The target was a ketosteroid isomerase-related protein from Streptococcus.

Target sequence: MGMIEMTVDYKELVAQSYQAMAEGRIADFKAYFADQLVWKEAEGFPYGGVYHGIDAVVDHVHSRLGSEWMDYQATPKAYFVSENQVVVHGQYSGTYKKTNKFFRADFAHFYRFDEAGKVVNFIQVVDSALVQAAMTL

Starting minibinder sequence: MAEFEFPAVSLEDYEEGEVRFVLEVEDEDGEVIDAIFEIGYVSEDEAYLKAYDAETGEPLSAPSFTVLEVVR

Modelled complex:
Amino acid sequence: MGMIEMTVDYKELVAQSYQAMAEGRIADFKAYFADQLVWKEAEGFPYGGVYHGIDAVVDHVHSRLGSEWMDYQATPKAYFVSENQVVVHGQYSGTYKKTNKFFRADFAHFYRFDEAGKVVNFIQVVDSALVQAAMTL
Amino acid sequence: MAEFEFPAVSLEDYEEGEVRFVLEVEDEDGEVIDAIFEIGYVSEDEAYLKAYDAETGEPLSAPSFTVLEVVR
Repeated sequence: MGMIEMTVDYKELVAQSYQAMAEGRIADFKAYFADQLVWKEAEGFPYGGVYHGIDAVVDHVHSRLGSEWMDYQATPKAYFVSENQVVVHGQYSGTYKKTNKFFRADFAHFYRFDEAGKVVNFIQVVDSALVQAAMTL
Repeated sequence: MAEFEFPAVSLEDYEEGEVRFVLEVEDEDGEVIDAIFEIGYVSEDEAYLKAYDAETGEPLSAPSFTVLEVVR
């Protein structure tokens, strides 16, 4: 073996980011994202919108998931990589506190990395009808 | 033979069947199109991702898709 090529393992970075959030390691989670991050949360998802920068995402999405839902989880099932892009299929599950209703819904997460190995774009896709049903009495 | 088919690099769980998502993507020419992303589970060890133009049914080009969508 002549030269070991140092390549970015985008799948592992994404998997580590899920683990960091699941373990409540927020500063570690934030470090995976570029300063100029554009994060699109699905329109019909309760915290839907376009967020700029990971601080806004944590403040408006993750913290609200933690406070408004019981046992909210994002469980990855399969990872797909094409160059600097990663697609994750997984399932959300959780119980909305105000209704005590459980939901489970498939999601897809689309990640694009910049040249520094940081996430610069994120798109969440989810069947919003399932999550909205849990939020409605 | 499918130009735009990616095997999973990691399979954490098995769920028989397929899941499809539709979203806007920007192709290599800068055109915004609707794409169907299909994820299918073949076995406990194999899953795939395919993407194709939602209007024409043609596979998207394999070397690059850029997912850019504005929800608002």

All structures and outcomes here were computed predictions, and real binding may differ.

Upon Tyr41Arg + Val71Glu, the complex was predicted to form less readily. The binder's Tyr41, on its third strand, had rested against target Ala78 and His89 and hydrogen-bonded to the histidine. Arginine kept no lasting contact, and the binder shifted. Position 71 was off the interface either way, so the lost ring was the likelier cause. The starting design remained the incumbent.

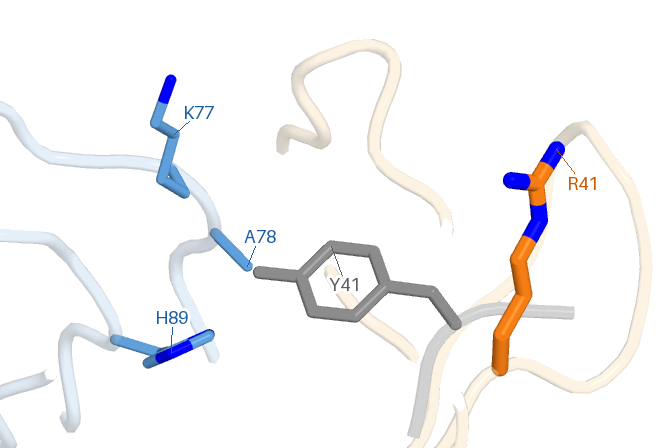
Tyr41Arg near target Lys77, Ala78 and His89, with the old side chain gray, the new one orange and target residues blue. Each close-up shows one of several predicted models, with close polar atoms joined by dashes; the text follows the consensus of the predictions, so the two can differ.

Binding was modelled for Glu15Arg + Leu23Gln + Leu49Phe, which hurt it badly. The candidate could not be placed reliably on the target. The binder's Glu15 had formed a salt bridge with target Lys77, Leu23 had touched target Phe110, and Leu49 had met target Phe80 and Val87. Charge reversal, added polarity or added bulk could each have been responsible.

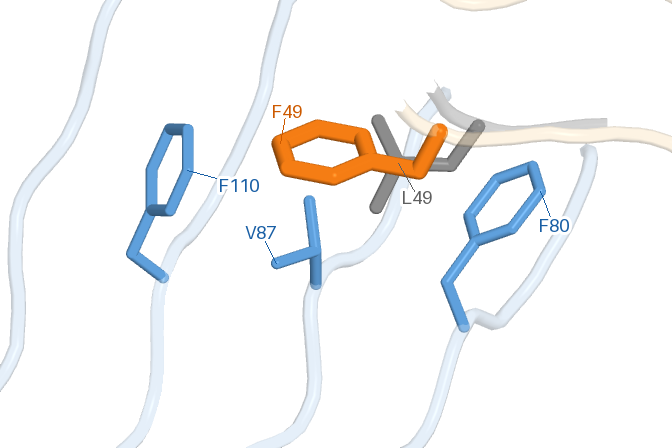
Leu49Phe beside target Phe80, Val87 and Phe110.

As a variant of the incumbent, Asp13Leu + Tyr41Met was a much weaker predicted binder, again without a trustworthy placement. The binder's Asp13 had paired with target Lys77 through its backbone, which leucine could in principle also do. Methionine, however, could supply neither the ring nor the hydroxyl that tyrosine presented to target His89.

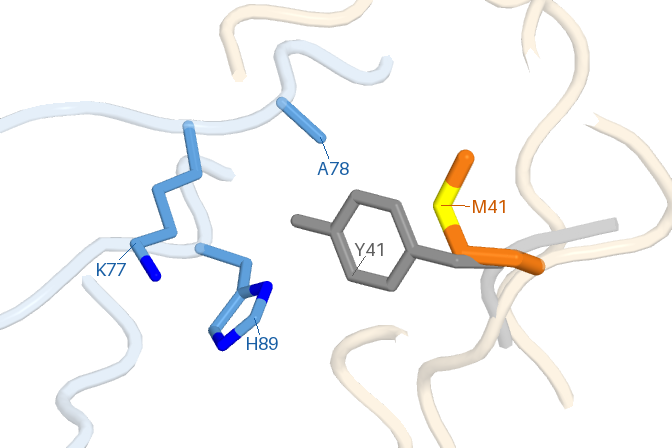
Tyr41Met beside target Lys77, Ala78 and His89.

Given Glu12Asp + Phe21Ile, the binder was expected to bind worse. Its Glu12 had lain along target Pro76, Lys77 and Tyr79, with a backbone hydrogen bond to Lys77; the shorter aspartate held none of this. On the binder's second strand, isoleucine kept target Val125 but traded Phe107 and Ala108 for Phe110. The binder moved and lost contacts near its N-terminus, suggesting that one or both side chains had helped position it.

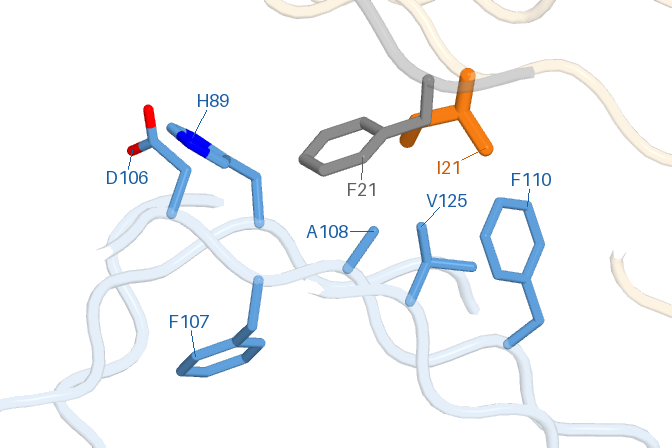
Phe21Ile among target His89, Asp106, Phe107, Ala108, Phe110 and Val125.

The binder was altered by Ala8Leu + Phe37Leu, and its predicted grip tightened. Both positions kept their partners, target Phe80 for position 8 and target Phe110 for position 37. Nearby, the binder's Glu5 gained a hydrogen bond involving the backbone to target Ser82, and its Phe6 reached target Gln85 and Val87, although some contacts elsewhere lapsed. Leucine plausibly covered the Phe80 ring better than alanine, but the swaps were not separated. This candidate became the incumbent.

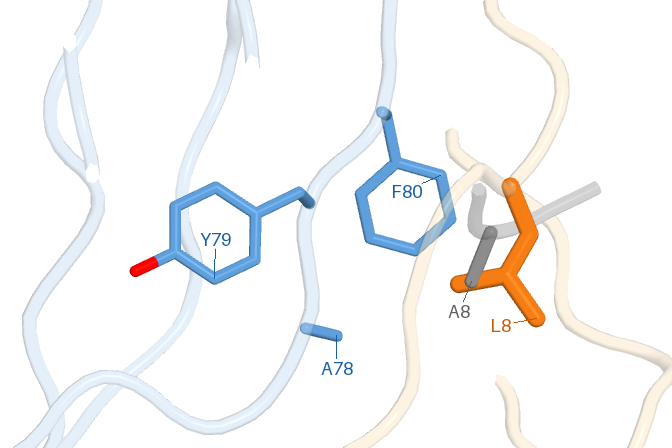
Ala8Leu near target Ala78, Tyr79 and Phe80.

Upon Pro7Glu + Leu37Phe + Pro63Gln, the modelled complex formed less readily. The binder's position 7 kept its backbone bond to target Val81, and position 37 still met target Phe110, but glutamine lost the touch that Pro63 had made on target Gln85. Proline restricts backbone motion, so removing it from these loops may have made them costlier to order.

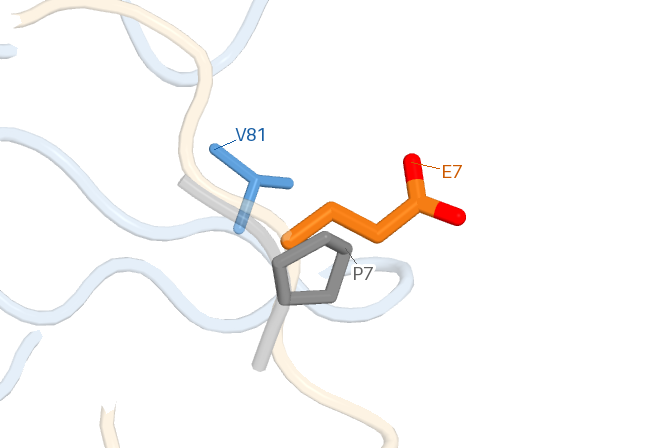
Pro7Glu beside target Val81.

Binding was computed for Phe6Ile + Ser10Tyr + Ala47Phe, which impaired it severely. The binder's Phe6 had spanned target Phe80, Val81, Ser82, Gln85 and Val87, whereas isoleucine fell short of Gln85 and Val87. Tyrosine preserved serine's contacts with target Lys11 and Tyr79. Phenylalanine at binder position 47 only grazed target Phe80, where alanine had sat snugly, so extra bulk had apparently found no useful room.

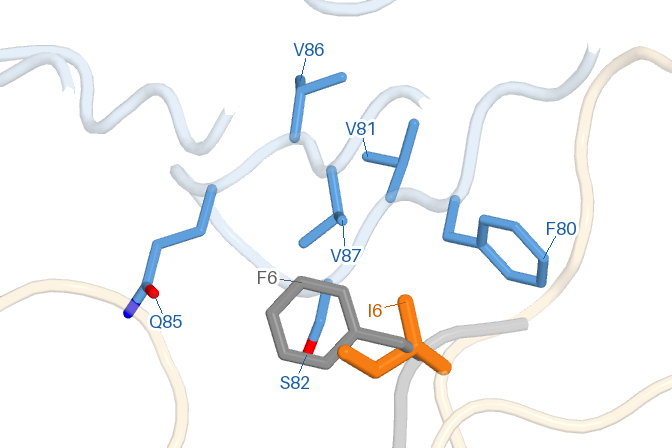
Phe6Ile against target Phe80, Val81, Ser82, Gln85, Val86 and Val87.

Relative to the incumbent, Ser10Asn + Glu12Arg + Leu49Gln was a far weaker binder in the prediction, with no dependable arrangement on the target. The binder's Ser10 and Glu12 had made backbone bonds to target Tyr79 and Lys77. Arginine brought positive charge toward a lysine-bearing edge, and glutamine offered a polar amide to the hydrophobic target Phe80 and Val87. Either might have been costly.

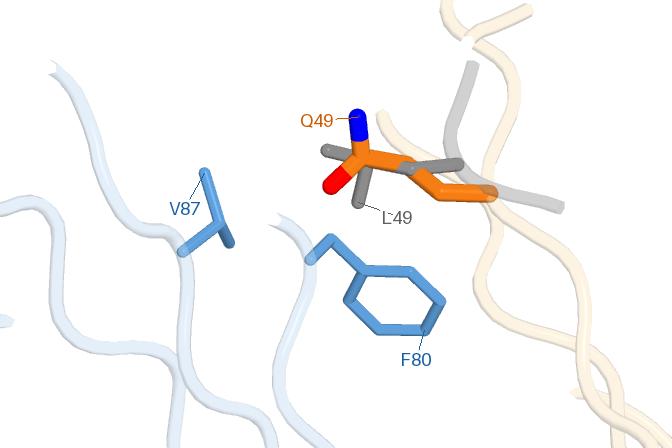
Leu49Gln beside target Phe80 and Val87.

With Glu44Pro + Val71Leu, the binder was expected to bind better. Neither position held a steady contact before or after. Elsewhere, the binder's Phe65 gained target Phe110 and its Phe21 lost target Ala108. The contacts did not explain the gain, though proline may have steadied the loop between the binder's third and fourth strands. Both swaps were carried forward.

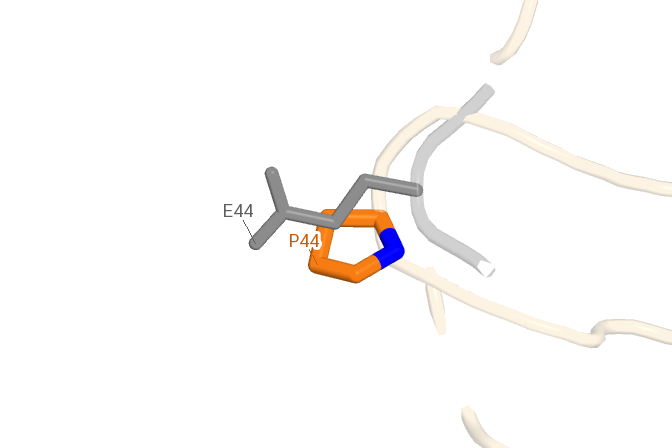
Glu44Pro, with no target residue close enough to be drawn.

The binder received Phe6Leu + Tyr41Val + Arg72Ile, and its predicted grip loosened drastically. No convincing complex emerged. The binder's terminal Arg72 had only brushed target Asp127, so the likelier losses were its aromatic rings, Phe6 around target Phe80 and Tyr41 at target His89. Smaller aliphatic side chains would struggle to cover the same surface.

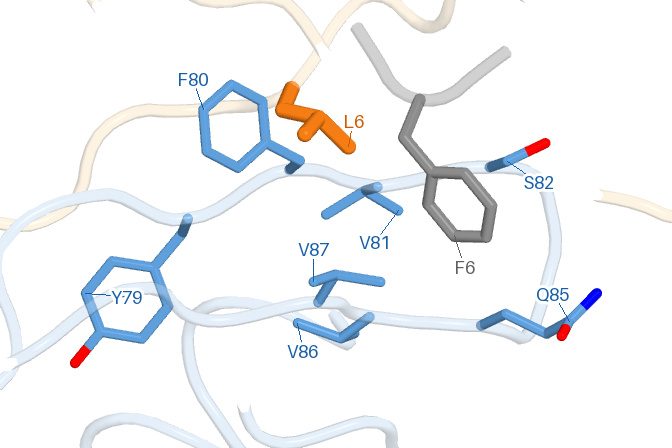
Phe6Leu, with the variant laid onto the earlier design's pose, near target Tyr79, Phe80, Val81, Ser82, Gln85, Val86 and Val87.

Upon Leu11Asn + Glu12Arg + Leu68Ile, the complex was predicted to form less readily. In the incumbent, Glu12 made a salt bridge with target Lys11 and lay against target Lys77 and Tyr79. Arginine retained only the backbone bond to Lys77, consistent with repulsion by the lysines. The binder's Asn11 settled against target Ala78, but its Ile68 lost leucine's hydrogen bond to target Lys40, and its Asp13 came away from Lys77.

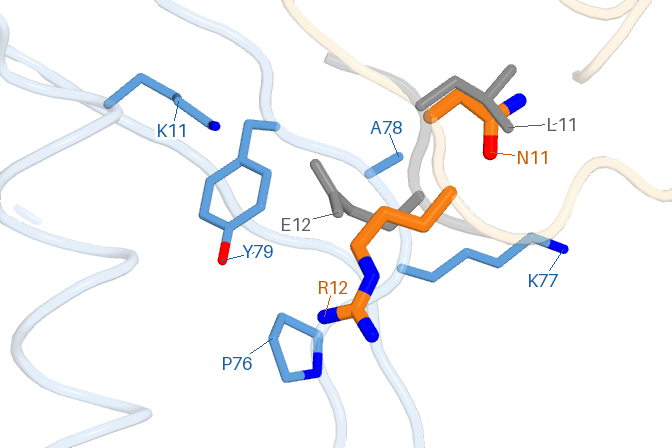
Glu12Arg and Leu11Asn near target Lys11, Pro76, Lys77, Ala78 and Tyr79.

Binding was modelled for Glu12Gln + Leu37Phe, which hurt it greatly. Glutamine, similar in shape to glutamate but neutral, kept target Lys77 and Tyr79 while losing the salt bridge to target Lys11. Phenylalanine still met target Phe110, but the binder's Val67 lost its bond to target Lys40. The missing charge was a reasonable suspect, yet Leu37Phe had now featured in two unfavorable candidates.

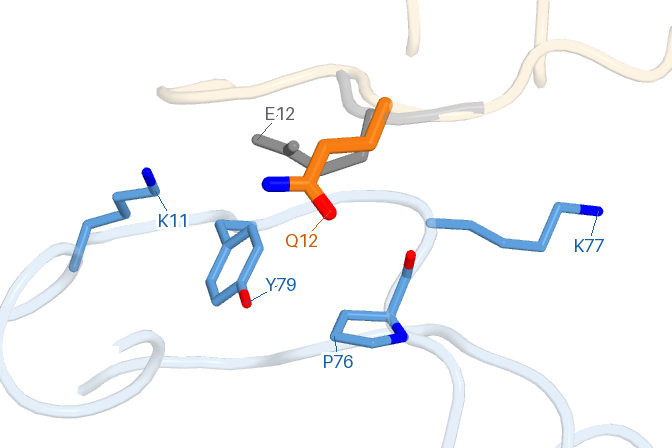
Glu12Gln near target Lys11, Pro76, Lys77 and Tyr79.

As a variant of the incumbent, Glu5Phe + Pro7His + Leu8Pro was a weaker predicted binder. The backbone pairing slid: binder position 5 left target Ser82 for Val81, and position 7 left Val81 for target Tyr79. Position 8 lost target Phe80, and the binder's Asp13 lost its bond to target Lys77. Proline lacks a backbone NH, and relocating it may have changed how this segment aligned with the target's strand.

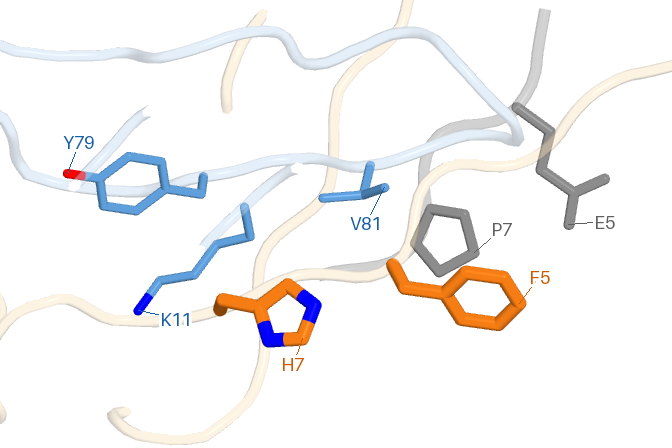
Pro7His and Glu5Phe near target Lys11, Tyr79 and Val81, with the old binder laid onto the new pose.

Given Val9Ile + Glu15Gln + Val67Thr, the binder was expected to bind much worse. Isoleucine reproduced valine's contacts with target Lys11, Tyr79 and Val81. Glutamine, however, gave up the salt bridge to target Lys77, and threonine lost both the hydrophobic contact with target Ile123 and the backbone bond to target Lys40. These losses, on different parts of the interface, seemed the more probable causes.

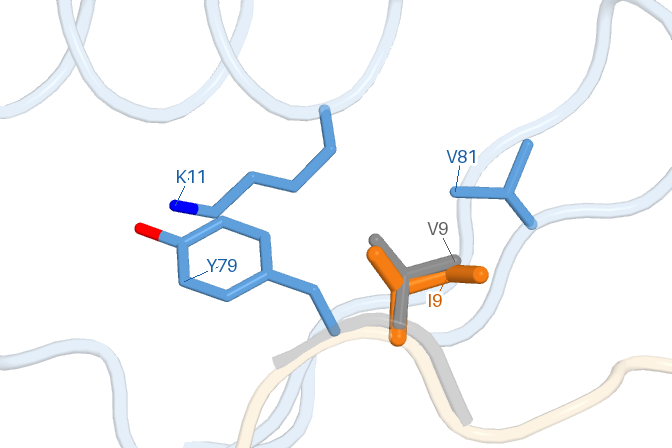
Val9Ile near target Lys11, Tyr79 and Val81.

The binder was changed by Pro7Lys + Leu23Ala, and its modelled grip loosened sharply. Lysine kept the backbone bond to target Val81, but alanine was too short to reach target Val125 as leucine had. Contacts along the binder's Ser10, Glu12 and Asp13 also fell away. A more flexible loop, a hydrophobic gap, or both could have accounted for this.

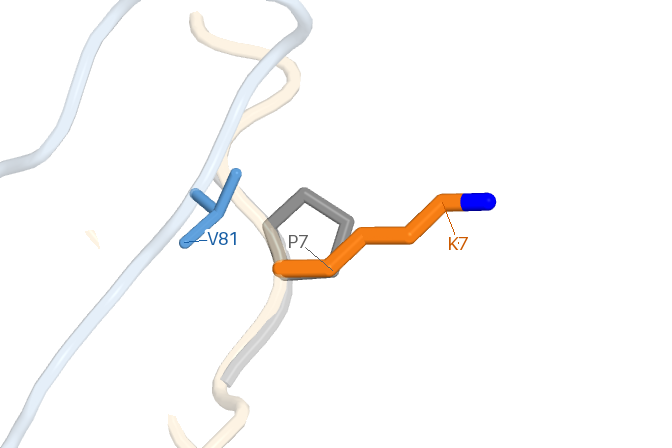
Pro7Lys beside target Val81.

Upon Leu8Trp + Val70Met, the predicted complex formed far less readily. Tryptophan still touched target Phe80, and methionine extended from target Val125 to Val126 and Asp127, while the binder's Val67 lost its bond to target Lys40. The contacts did not clearly explain so large a drop, and they showed that touching more of the target need not help.

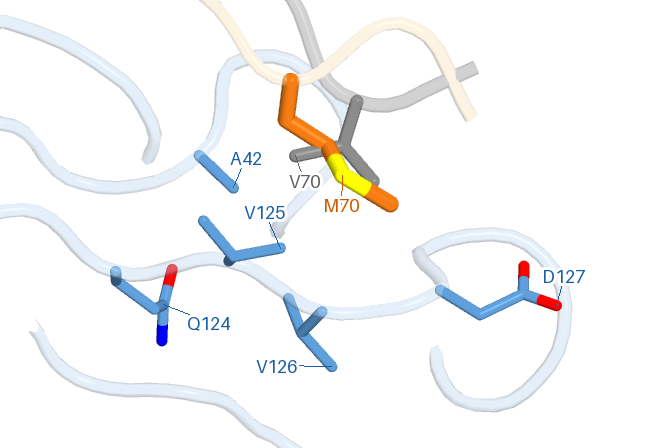
Val70Met near target Ala42, Gln124, Val125, Val126 and Asp127.

Binding was computed for Glu5Tyr + Leu8Ile + Ala47Gly, which harmed it substantially. Tyrosine merely skimmed target Ser82, without the earlier hydrogen bond. Isoleucine stayed on target Phe80, but glycine scarcely reached that ring, and the binder's Asp13 lost its bond to target Lys77. Glycine removes a methyl group and tends to destabilize strands, which may have weakened the binder's seat on Phe80.

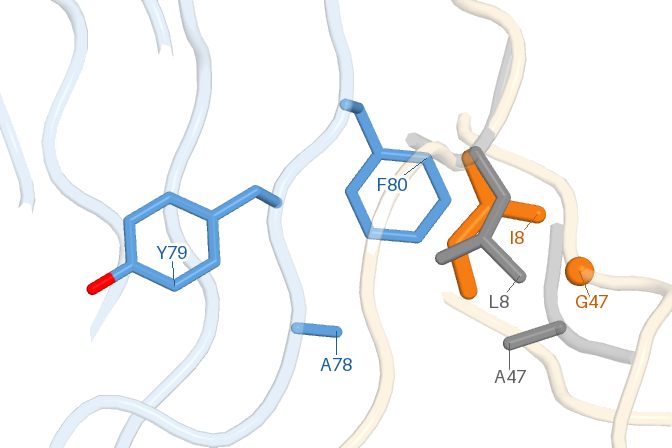
Leu8Ile and Ala47Gly near target Ala78, Tyr79 and Phe80.

Compared with the incumbent, Glu5Tyr + Asp13Ala + Glu69Arg was a stronger predicted binder. This time tyrosine kept the bond to target Ser82, so it was tolerable in other company. Alanine preserved the backbone pairing and contact with target Lys77, indicating that the pairing needed no acidic side chain. Position 69 stayed off the interface, and the binder's Tyr41 gained Lys77. The contacts changed too little to credit any one swap, and all three entered the incumbent.

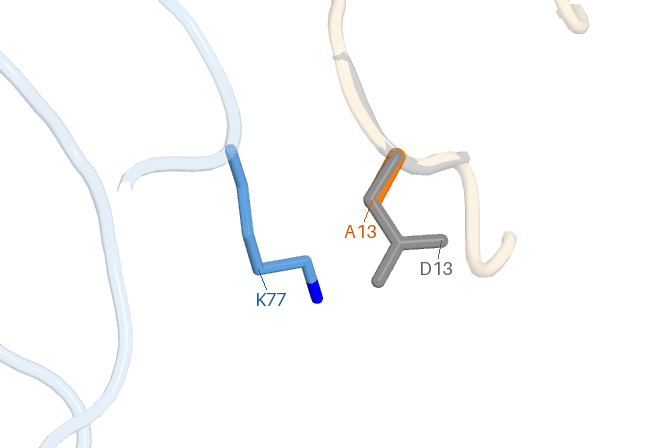
Asp13Ala beside target Lys77.

With Leu49Ile + Val67Tyr, the binder was expected to bind worse. Isoleucine kept target Phe80 and Val87, but tyrosine, like threonine earlier, lost target Ile123 and Lys40. The salt bridge from the binder's Glu12 to target Lys11 also disappeared. Position 67 seemed to suit a compact, nonpolar side chain, and the incumbent stood.

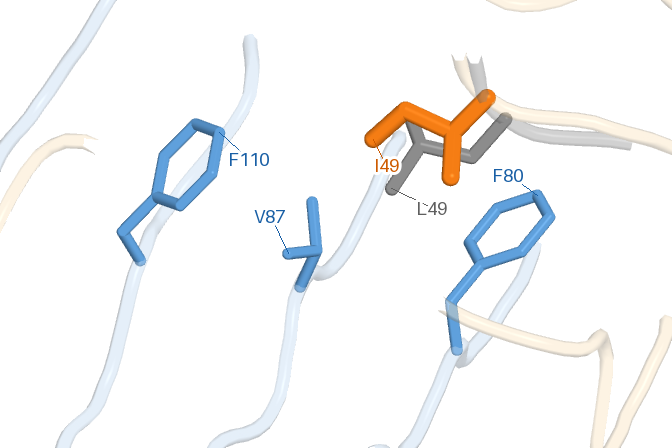
Leu49Ile beside target Phe80, Val87 and Phe110.

The best design overall carried Glu5Tyr + Ala8Leu + Asp13Ala + Phe37Leu + Glu44Pro + Glu69Arg + Val71Leu. It was predicted to bind far better than the starting design, with a confidently modelled interface.

Final sequence: MAEFYFPLVSLEAYEEGEVRFVLEVEDEDGEVIDAILEIGYVSPDEAYLKAYDAETGEPLSAPSFTVLRVLR

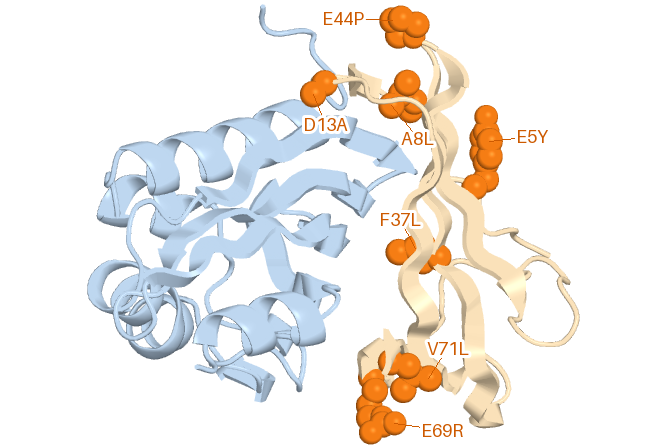
The whole final complex, with the target pale blue, the binder pale orange and side chains that differ from the start as orange spheres.

The predictions favored a binder whose residues 5 to 13 ran along the target's Lys77 to Ser82 strand, held by backbone hydrogen bonds, with proline kept at position 7. Around target Phe80 and Val87, they favored an aromatic Phe6, leucines at 8 and 49, and a small alanine at 47. Target His89 was best served by the binder's Tyr41, and target Lys11 by a glutamate at 12. Across the rest of the face, they favored the binder's Phe21, Leu23 and Val70 at target Val125, Leu37 at target Phe110, and Val67 at target Ile123, with positions 67 and 68 bonding through their backbone to target Lys40.

The predictions disfavored removing the rings at binder positions 6 and 41, shortening or changing the charge of Glu12, replacing Glu15, putting polar groups on the hydrophobic contacts, and adding large rings at 8, 47, 49 or 67. Since every candidate combined swaps, these preferences remained inferences from recurring patterns.